The starting design is a nanobody (VHH) that sits against loops and strands of its target, a RICIN domain-containing protein from Amycolatopsis. All structures and binding outcomes here are computed predictions, and none has been measured in an experiment.

Target sequence: MRQLIQRHGRKFAAATAVSAALAVGTALPAHAAPTVYRITTVATLAVDVAGSSSDSGAAVIQWPINNGQNQEWTLVGKSYGSWLVNYRTGKCLSVSGASTSAGAPLVQYPCGDVAHEEWALEPVNSGTAYVLRNANSHQVIDVPGGTGNWGTQLEQWPSNGNPNQYFWFQSVA

Starting design: EVQLVESGGGLVQAGESLRLSCAASGSVSGILFEGWYRQPPGKQREGVAAIEGGGIIPYAESVKGRFAISKANAKNTVYLQMNSLRPEDTAVYYCKVLKGTTSYWGQGTQVTVSS

Backbone model:
Amino acid sequence: MRQLIQRHGRKFAAATAVSAALAVGTALPAHAAPTVYRITTVATLAVDVAGSSSDSGAAVIQWPINNGQNQEWTLVGKSYGSWLVNYRTGKCLSVSGASTSAGAPLVQYPCGDVAHEEWALEPVNSGTAYVLRNANSHQVIDVPGGTGNWGTQLEQWPSNGNPNQYFWFQSVA
Amino acid sequence: EVQLVESGGGLVQAGESLRLSCAASGSVSGILFEGWYRQPPGKQREGVAAIEGGGIIPYAESVKGRFAISKANAKNTVYLQMNSLRPEDTAVYYCKVLKGTTSYWGQGTQVTVSS
Repeated sequence: MRQLIQRHGRKFAAATAVSAALAVGTALPAHAAPTVYRITTVATLAVDVAGSSSDSGAAVIQWPINNGQNQEWTLVGKSYGSWLVNYRTGKCLSVSGASTSAGAPLVQYPCGDVAHEEWALEPVNSGTAYVLRNANSHQVIDVPGGTGNWGTQLEQWPSNGNPNQYFWFQSVA
Repeated sequence: EVQLVESGGGLVQAGESLRLSCAASGSVSGILFEGWYRQPPGKQREGVAAIEGGGIIPYAESVKGRFAISKANAKNTVYLQMNSLRPEDTAVYYCKVLKGTTSYWGQGTQVTVSS
């Protein structure tokens, strides 16, 4: 008689509602959507994946603001800094060939756990702008020659305090 | 390599029109954008109009409504239609393409608008 009751004790195994208990801890899926940014240069030009290209290695340039998703970026926290993820393509802001050379061009590339795709955002200009420092080279994103020309490809360069190394983040979603 | 040949510049009077052409030759696959730029006397080169895939076509504020950029893909040629020209449109006009990570520039064509 008692053993029938014992066979009825499936509750401890199921209770493990353990799967449900995992649901207990994880049943609260309330998380905010990631903020989407337009990033601009001192010339008030957007950081843009050229040609709205989906290709790995496509140039990252400064370009007139056009509300295109190729000009929109999300931040994904990593151990040194963040990935800057293009909203259209899901690819990361990267340094061509993982170069540590001054003047190496910036491109989009598939996101990996690699240092040359991690950028530390360092406040400047009384906290209104950022310098973006590369984890691999320790150089910062730079507009070559400080030009305001449309379609200029961005580069990494030694930090020098000049405004052509400053970037503004504006939430667009 | 890409070679760019600009044509269509010249001397015109205010209110007249010109059409600039930029013919691209050589290895023309993989062009990411094409654009027209100008350098007014004593000033830095500035963007005029450009084509970047299917996005909104940017124009300099001073030329909106008067200039139109277009492309004939079969000819690898980019055009700039310039209407209602003003003396302040006087400049050397350059075309540019970006292929991969390399920019190519034409040698420029002079546009002079007399009052």

Residues are numbered sequentially along each chain, not by an antibody scheme. The binder gathers around the target's Trp63, covering it with Phe33 from CDR1 and Ala50, Glu52 and Pro58 from CDR2. The binder's framework residue Tyr37 lies against target Trp150 and hydrogen-bonds to its backbone, while Thr101 in CDR3 meets target Gln153. Each design is made from, and compared with, the best so far, called the template.

What does p.Leu32Ile in CDR1 do?

Result: It is predicted to weaken binding greatly. Leu32 rests against target Ala50, whereas the isoleucine design has no reliable placement on the target. Branching next to the backbone may fit this loop poorly, but the contacts do not explain so large a loss.

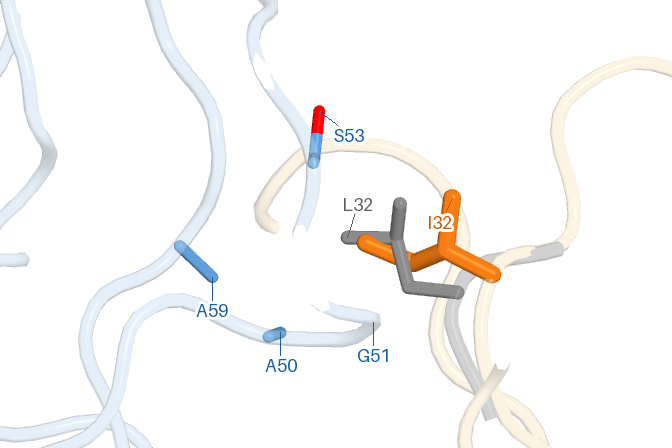
The p.Leu32Ile site, with the old side chain gray, the new one orange, and target Ala50, Gly51, Ser53 and Ala59 blue. Throughout, dashed lines are the polar contacts of just the one model drawn; some don't hold up in repeat predictions, and the text doesn't count them.

How does p.Pro58Thr in CDR2 fare?

Result: This design is a far poorer predicted binder. Pro58 touches target Trp63, Pro64 and Trp150, and with threonine the binding position becomes uncertain. Proline's ring packs well against aromatic rings and stiffens the backbone, and this template may depend on that support.

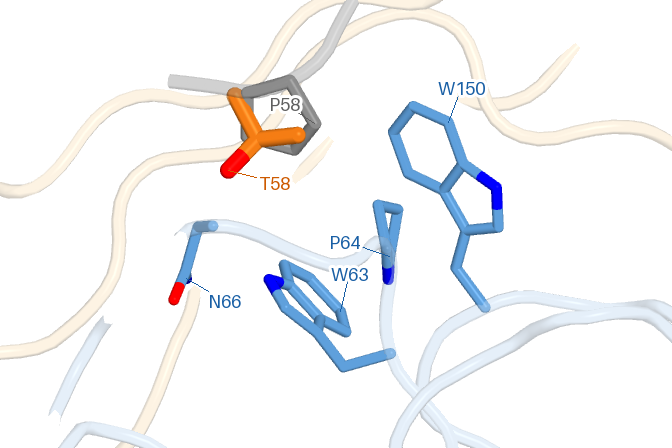
The p.Pro58Thr site with target Trp63, Pro64, Asn66 and Trp150.

What happens when p.Leu32Ala in CDR1 joins p.Glu52Asp and p.Pro58Asn in CDR2?

Result: The combination is predicted to be strongly deleterious. Glu52 lies against target Ala50, Gly51 and Trp63, hydrogen-bonding to Trp63 and the Gly51 backbone. The shorter aspartate may not reach those partners, but the packing at binder positions 32 and 58 is also at stake, and no dependable pose emerges.

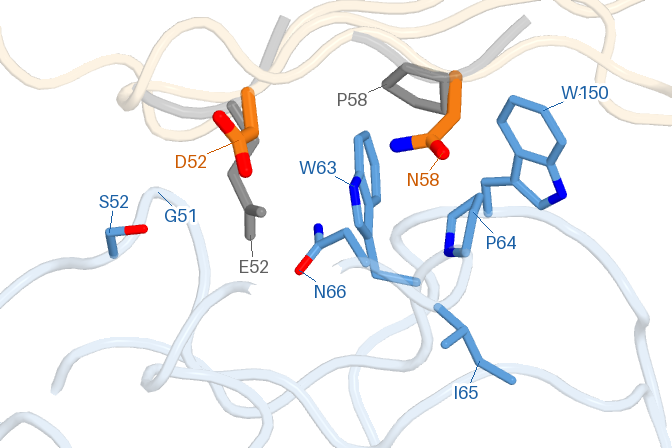
Mutations p.Glu52Asp and p.Pro58Asn near target Gly51, Trp63, Pro64 and Trp150.

What about p.Leu32Ala and p.Glu52Asp with p.Pro58Ser?

Result: Predicted binding is again much weaker, with no settled placement. Serine, like asparagine, is polar and offers no ring to the target's tryptophans, though its effect cannot be separated from those of the other mutations.

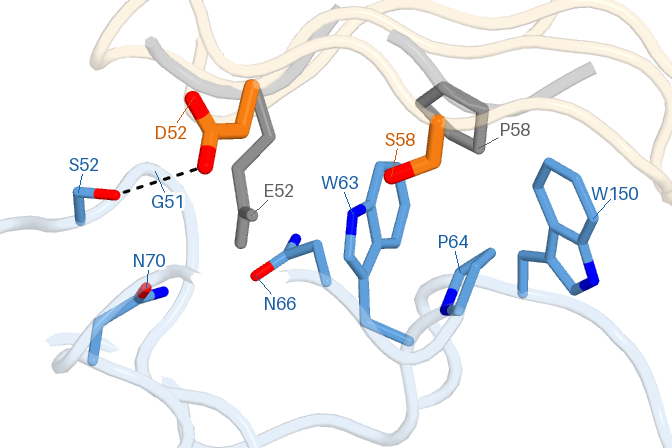
Mutations p.Glu52Asp and p.Pro58Ser near target Gly51, Trp63, Pro64 and Trp150.

How do p.Glu52Leu in CDR2 and p.Lys96Leu in CDR3 fare together?

Result: They make a far poorer predicted binder, with an uncertain pose. Leu52 removes a negative charge close to target Asp48, but cannot form the glutamate's hydrogen bonds. Lys96 only grazes target Trp150, Gly151 and Thr152. Either mutation could be responsible.

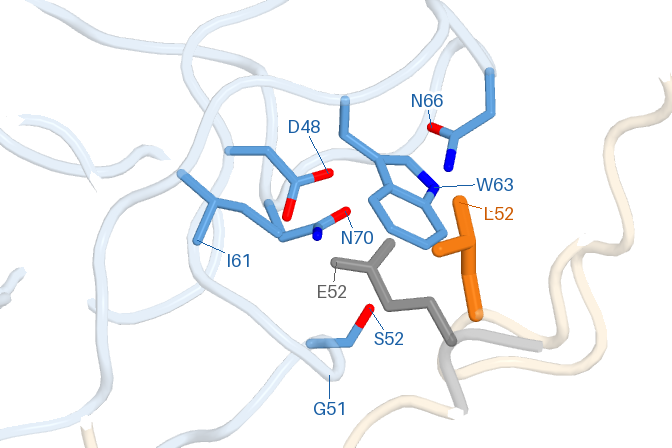
The p.Glu52Leu site, laid onto the template's pose, with target Asp48, Gly51 and Trp63.

What follows from p.Tyr59Met in CDR2 with p.Leu98Ala and p.Thr101Ala in CDR3?

Result: The set is predicted to weaken binding sharply. In the template, Tyr59 brushes target Trp150, Leu98 skims target Ala50, Ala59 and Ile61, and Thr101 leans on target Gln153. The new design cannot be placed reliably, perhaps because the alanines strip surface from an already light CDR3 contact.

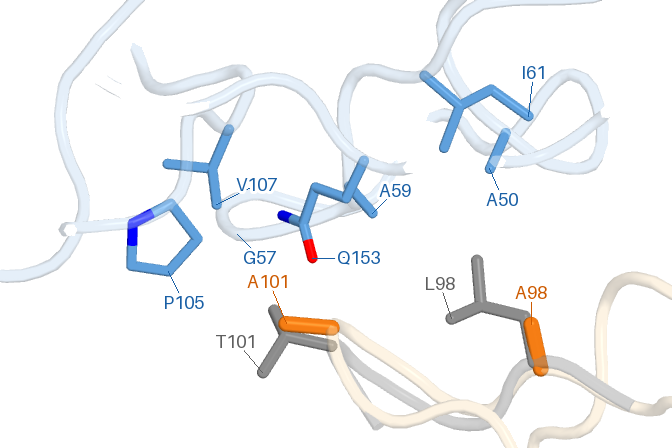
Mutations p.Leu98Ala and p.Thr101Ala, laid onto the template's pose, with target Ala50, Ala59, Ile61 and Gln153.

What do p.Glu52Asp and p.Pro58Ala in CDR2 do alongside p.Gly100Lys in CDR3?

Result: They are predicted to be highly deleterious, leaving the pose unresolved. Gly100 hardly reaches target Ala59, whereas Glu52 and Pro58 both cover target Trp63. Trimming those CDR2 side chains is a plausible cause, although this design does not isolate it.

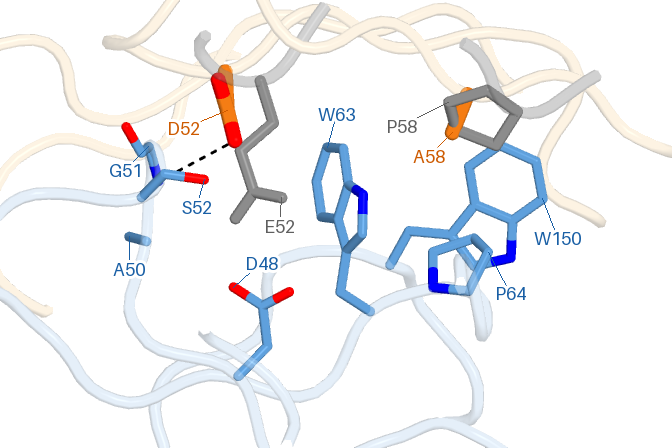
Mutations p.Glu52Asp and p.Pro58Ala near target Asp48, Gly51, Trp63 and Trp150.

What is the effect of p.Tyr59Gly in CDR2?

Result: Predicted binding weakens greatly. Tyr59 makes only glancing contact with target Trp150, which does not explain why the design loses its defined placement. Exchanging a large aromatic residue for flexible glycine may loosen the backbone beside the binder's Pro58.

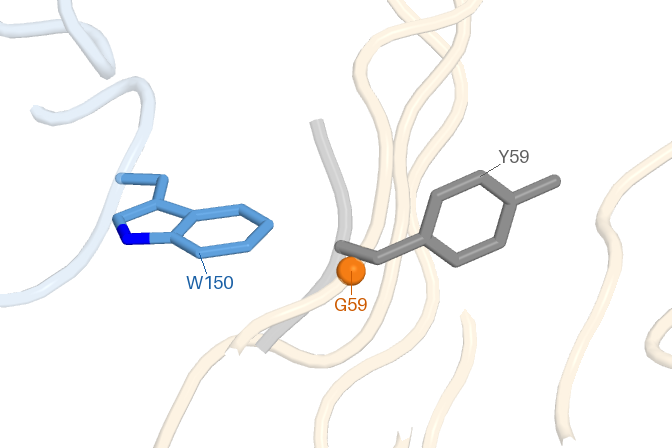
The p.Tyr59Gly site, laid onto the template's pose, with target Trp150.

How does the design respond to p.Leu32Met and p.Phe33Leu in CDR1 plus p.Ile56Leu in CDR2?

Result: It becomes a much poorer predicted binder with no clear pose. Phe33 fits against target Ile61, Trp63 and Gly151, while Leu32 meets target Ala50 and Ile56 just reaches target Asn66. All the replacements remain hydrophobic, suggesting that shape matters at one or more of these positions.

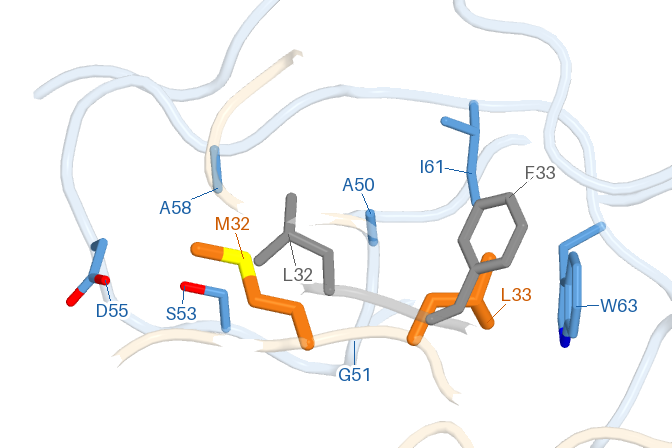
Mutations p.Leu32Met and p.Phe33Leu near target Ala50, Gly51, Ile61 and Trp63.

What does p.Phe33Thr in CDR1 do by itself?

Result: It is predicted to be severely deleterious, and the binder's position is left in doubt. Small, polar threonine probably cannot cover the surface across target Ile61, Trp63 and Gly151 that the phenyl ring spans.

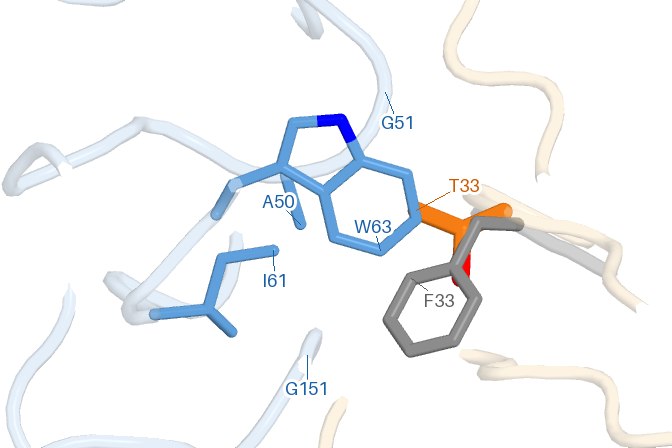
The p.Phe33Thr site with target Ile61, Trp63 and Gly151.

What if p.Phe33Thr comes with p.Leu32Phe beside it and p.Tyr59Asn in CDR2?

Result: This too is a far poorer predicted binder, without a trustworthy pose. An aromatic ring at position 32, which faces target Ala50 in the template, does not make up for the one removed from target Trp63 in this combination. Losing Phe33 may be explanation enough.

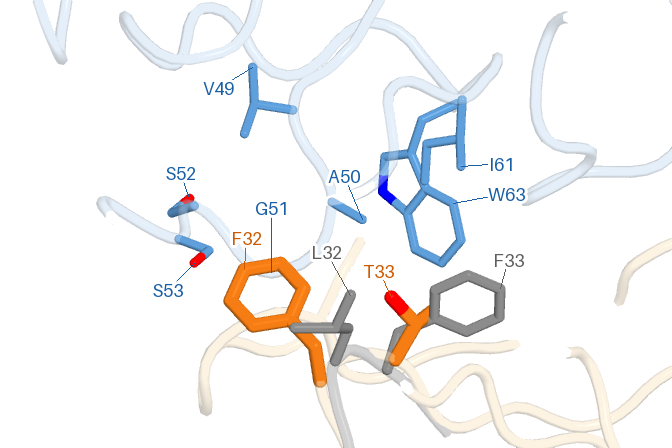
Mutations p.Leu32Phe and p.Phe33Thr, laid onto the template's pose, with target Ala50, Ile61 and Trp63.

How do p.Ala50Thr and p.Gly53Ala in CDR2 fare?

Result: The pair is predicted to weaken binding greatly. The binder's Ala50 sits against target Trp63, and its Gly53 lightly touches target Gly51. Threonine may crowd the tryptophan, or alanine may alter the loop's turn, but there is no reliable pose to distinguish these possibilities.

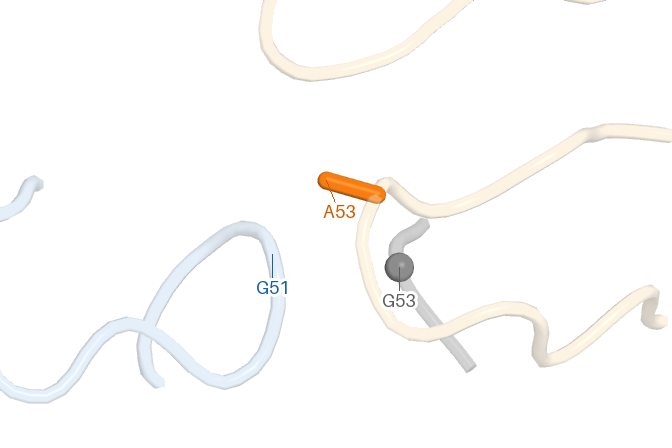
The p.Gly53Ala site with target Gly51.

What does p.Pro58Asn in CDR2 do alone?

Result: It gives a much poorer predicted binder of uncertain placement. Asparagine's polar amide probably substitutes badly for proline against target Trp63, Pro64 and Trp150. This mutation could by itself account for the earlier combination containing it. The starting design is still the template.

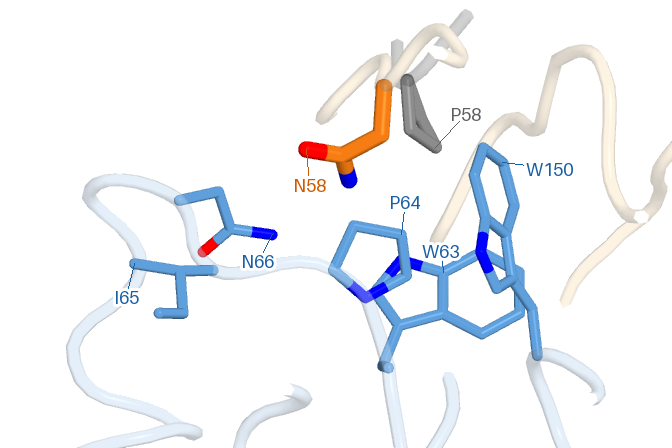
The p.Pro58Asn site with target Trp63, Pro64 and Trp150.

What happens with p.Glu52Pro in CDR2 plus p.Leu98Phe and p.Thr101Ser in CDR3?

Result: The combination is predicted to strengthen binding, and all three mutations enter the template. Pro52 gives up the glutamate's hydrogen bonds but stays against target Trp63 and brings no negative charge near target Asp48. Phe98 settles onto target Ala50, Ala59 and Ile61, which leucine only skimmed, and also reaches Gln153. Ser101 hydrogen-bonds to target Gln153, where threonine simply rested. Less repulsion, fuller hydrophobic packing and the new bond may each help, but their shares cannot be separated.

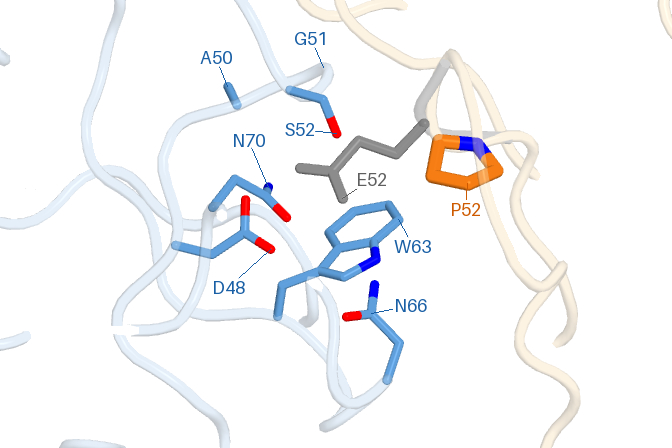
The p.Glu52Pro site with target Asp48, Ala50, Gly51 and Trp63.

What do p.Leu32Ala in CDR1 and p.Gly100Lys in CDR3 do to this template?

Result: They yield a better predicted binder, and both are carried forward. Ala32 keeps leucine's contact with target Ala50, and Lys100, like glycine, scarcely meets target Ala59, so the contacts do not explain the gain. Both mutations appeared in much poorer designs earlier, which shows why a combination is weak evidence against any one of its members.

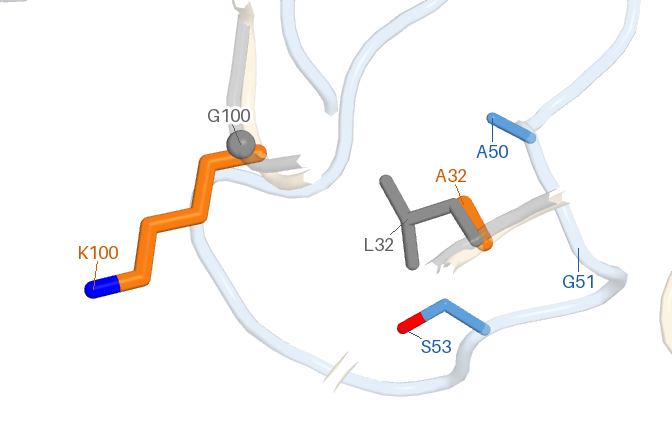
Mutations p.Leu32Ala and p.Gly100Lys, shown with target Ala50, Gly51 and Ser53.

How does p.Pro58Thr in CDR2 fare on this template?

Result: It is predicted to be about neutral, and the template keeps Pro58. Threonine holds on to target Pro64 and Trp150 but loses Trp63. Elsewhere, binder Gly54 gains a backbone-to-backbone hydrogen bond with target Gly51, and binder Ile56 and Ala60 come to rest on target Asn66 and Trp150, respectively. These gains may offset the loss. The same mutation was far more costly in the starting design, so its effect depends on the surrounding sequence.

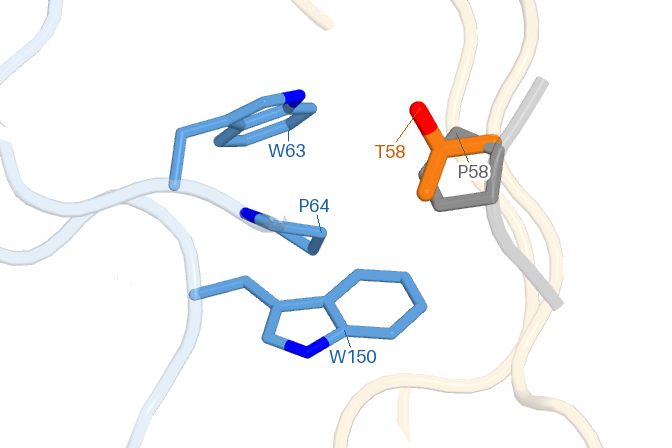
The p.Pro58Thr site with target Trp63, Pro64 and Trp150.

What follows from p.Ala50Tyr in CDR2 with p.Lys96Leu in CDR3?

Result: Binding is predicted to weaken greatly, and neither mutation is kept. In this template the binder's Ala50 is tucked against target Trp63 and Trp150, while Lys96 grazes target Trp150, Gly151 and Thr152. The design has no dependable pose, possibly because tyrosine is too bulky for that space. However, p.Lys96Leu has now appeared in two much poorer designs and may contribute.

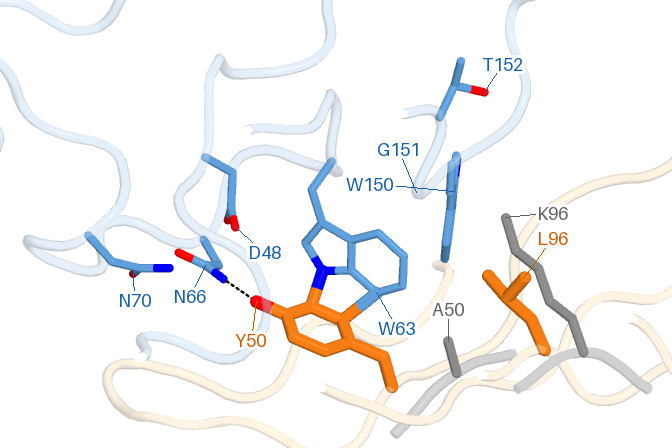
Mutations p.Ala50Tyr and p.Lys96Leu near target Trp63, Trp150, Gly151 and Thr152.

What is the effect of p.Gly53Ser in CDR2?

Result: It is predicted to be beneficial and joins the template. Gly53 has no consistent target contact, whereas serine hydrogen-bonds to the backbone of target Gly51. Binder Gly54 also gains a backbone bond to that glycine, and Ile56 settles against target Asn66. With no side chain, target Gly51 leaves its backbone accessible to a small polar partner. The Gly54 and Ile56 contacts also arose in the neutral p.Pro58Thr design, suggesting that the advantage lies in serine's own bond, or in gaining them while Pro58 still covers target Trp63.

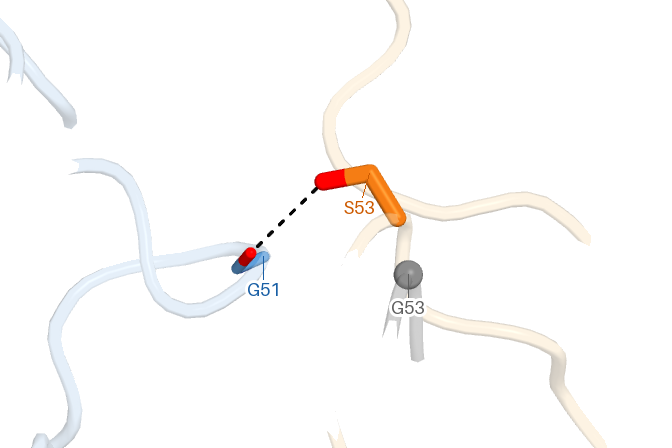
The p.Gly53Ser site with target Gly51.

The best design overall carries p.Leu32Ala, p.Glu52Pro, p.Gly53Ser, p.Leu98Phe, p.Gly100Lys and p.Thr101Ser. It is a far better predicted binder than the starting design, and its interface is modelled with confidence.

Final design: EVQLVESGGGLVQAGESLRLSCAASGSVSGIAFEGWYRQPPGKQREGVAAIPSGGIIPYAESVKGRFAISKANAKNTVYLQMNSLRPEDTAVYYCKVFKKSTSYWGQGTQVTVSS

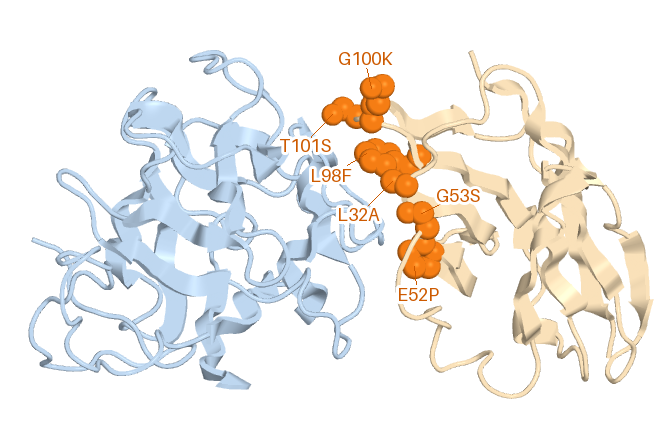
The whole final complex, with the target pale blue, the binder pale orange, and side chains that differ from the start as orange spheres.

The predictions favor a binder that surrounds the target's Trp63 and Trp150 with closely fitting, largely nonpolar side chains. On the binder, that means aromatic Phe33, small Ala50, prolines at 52 and 58, and Tyr37, which also hydrogen-bonds to the Trp150 backbone. Beside this core, they favor small polar side chains: Ser53 for the backbone of target Gly51, supported by Gly54, and Ser101 for target Gln153. Phe98 supplies a broad hydrophobic face for target Ala59 and Ile61, Ile56 covers target Asn66, and alanine at 32 suffices to reach target Ala50. Of the retained mutations, only p.Gly53Ser is tested alone, so the others are supported as groups.

The predictions argue against removing the ring at binder position 33, placing isoleucine at 32, or putting glycine at 59, each deleterious in the starting design. Replacing Pro58 is at best neutral. With less certainty, because the evidence comes from combinations, they also disfavor larger side chains at binder position 50, aspartate or leucine at 52, and leucine at 96.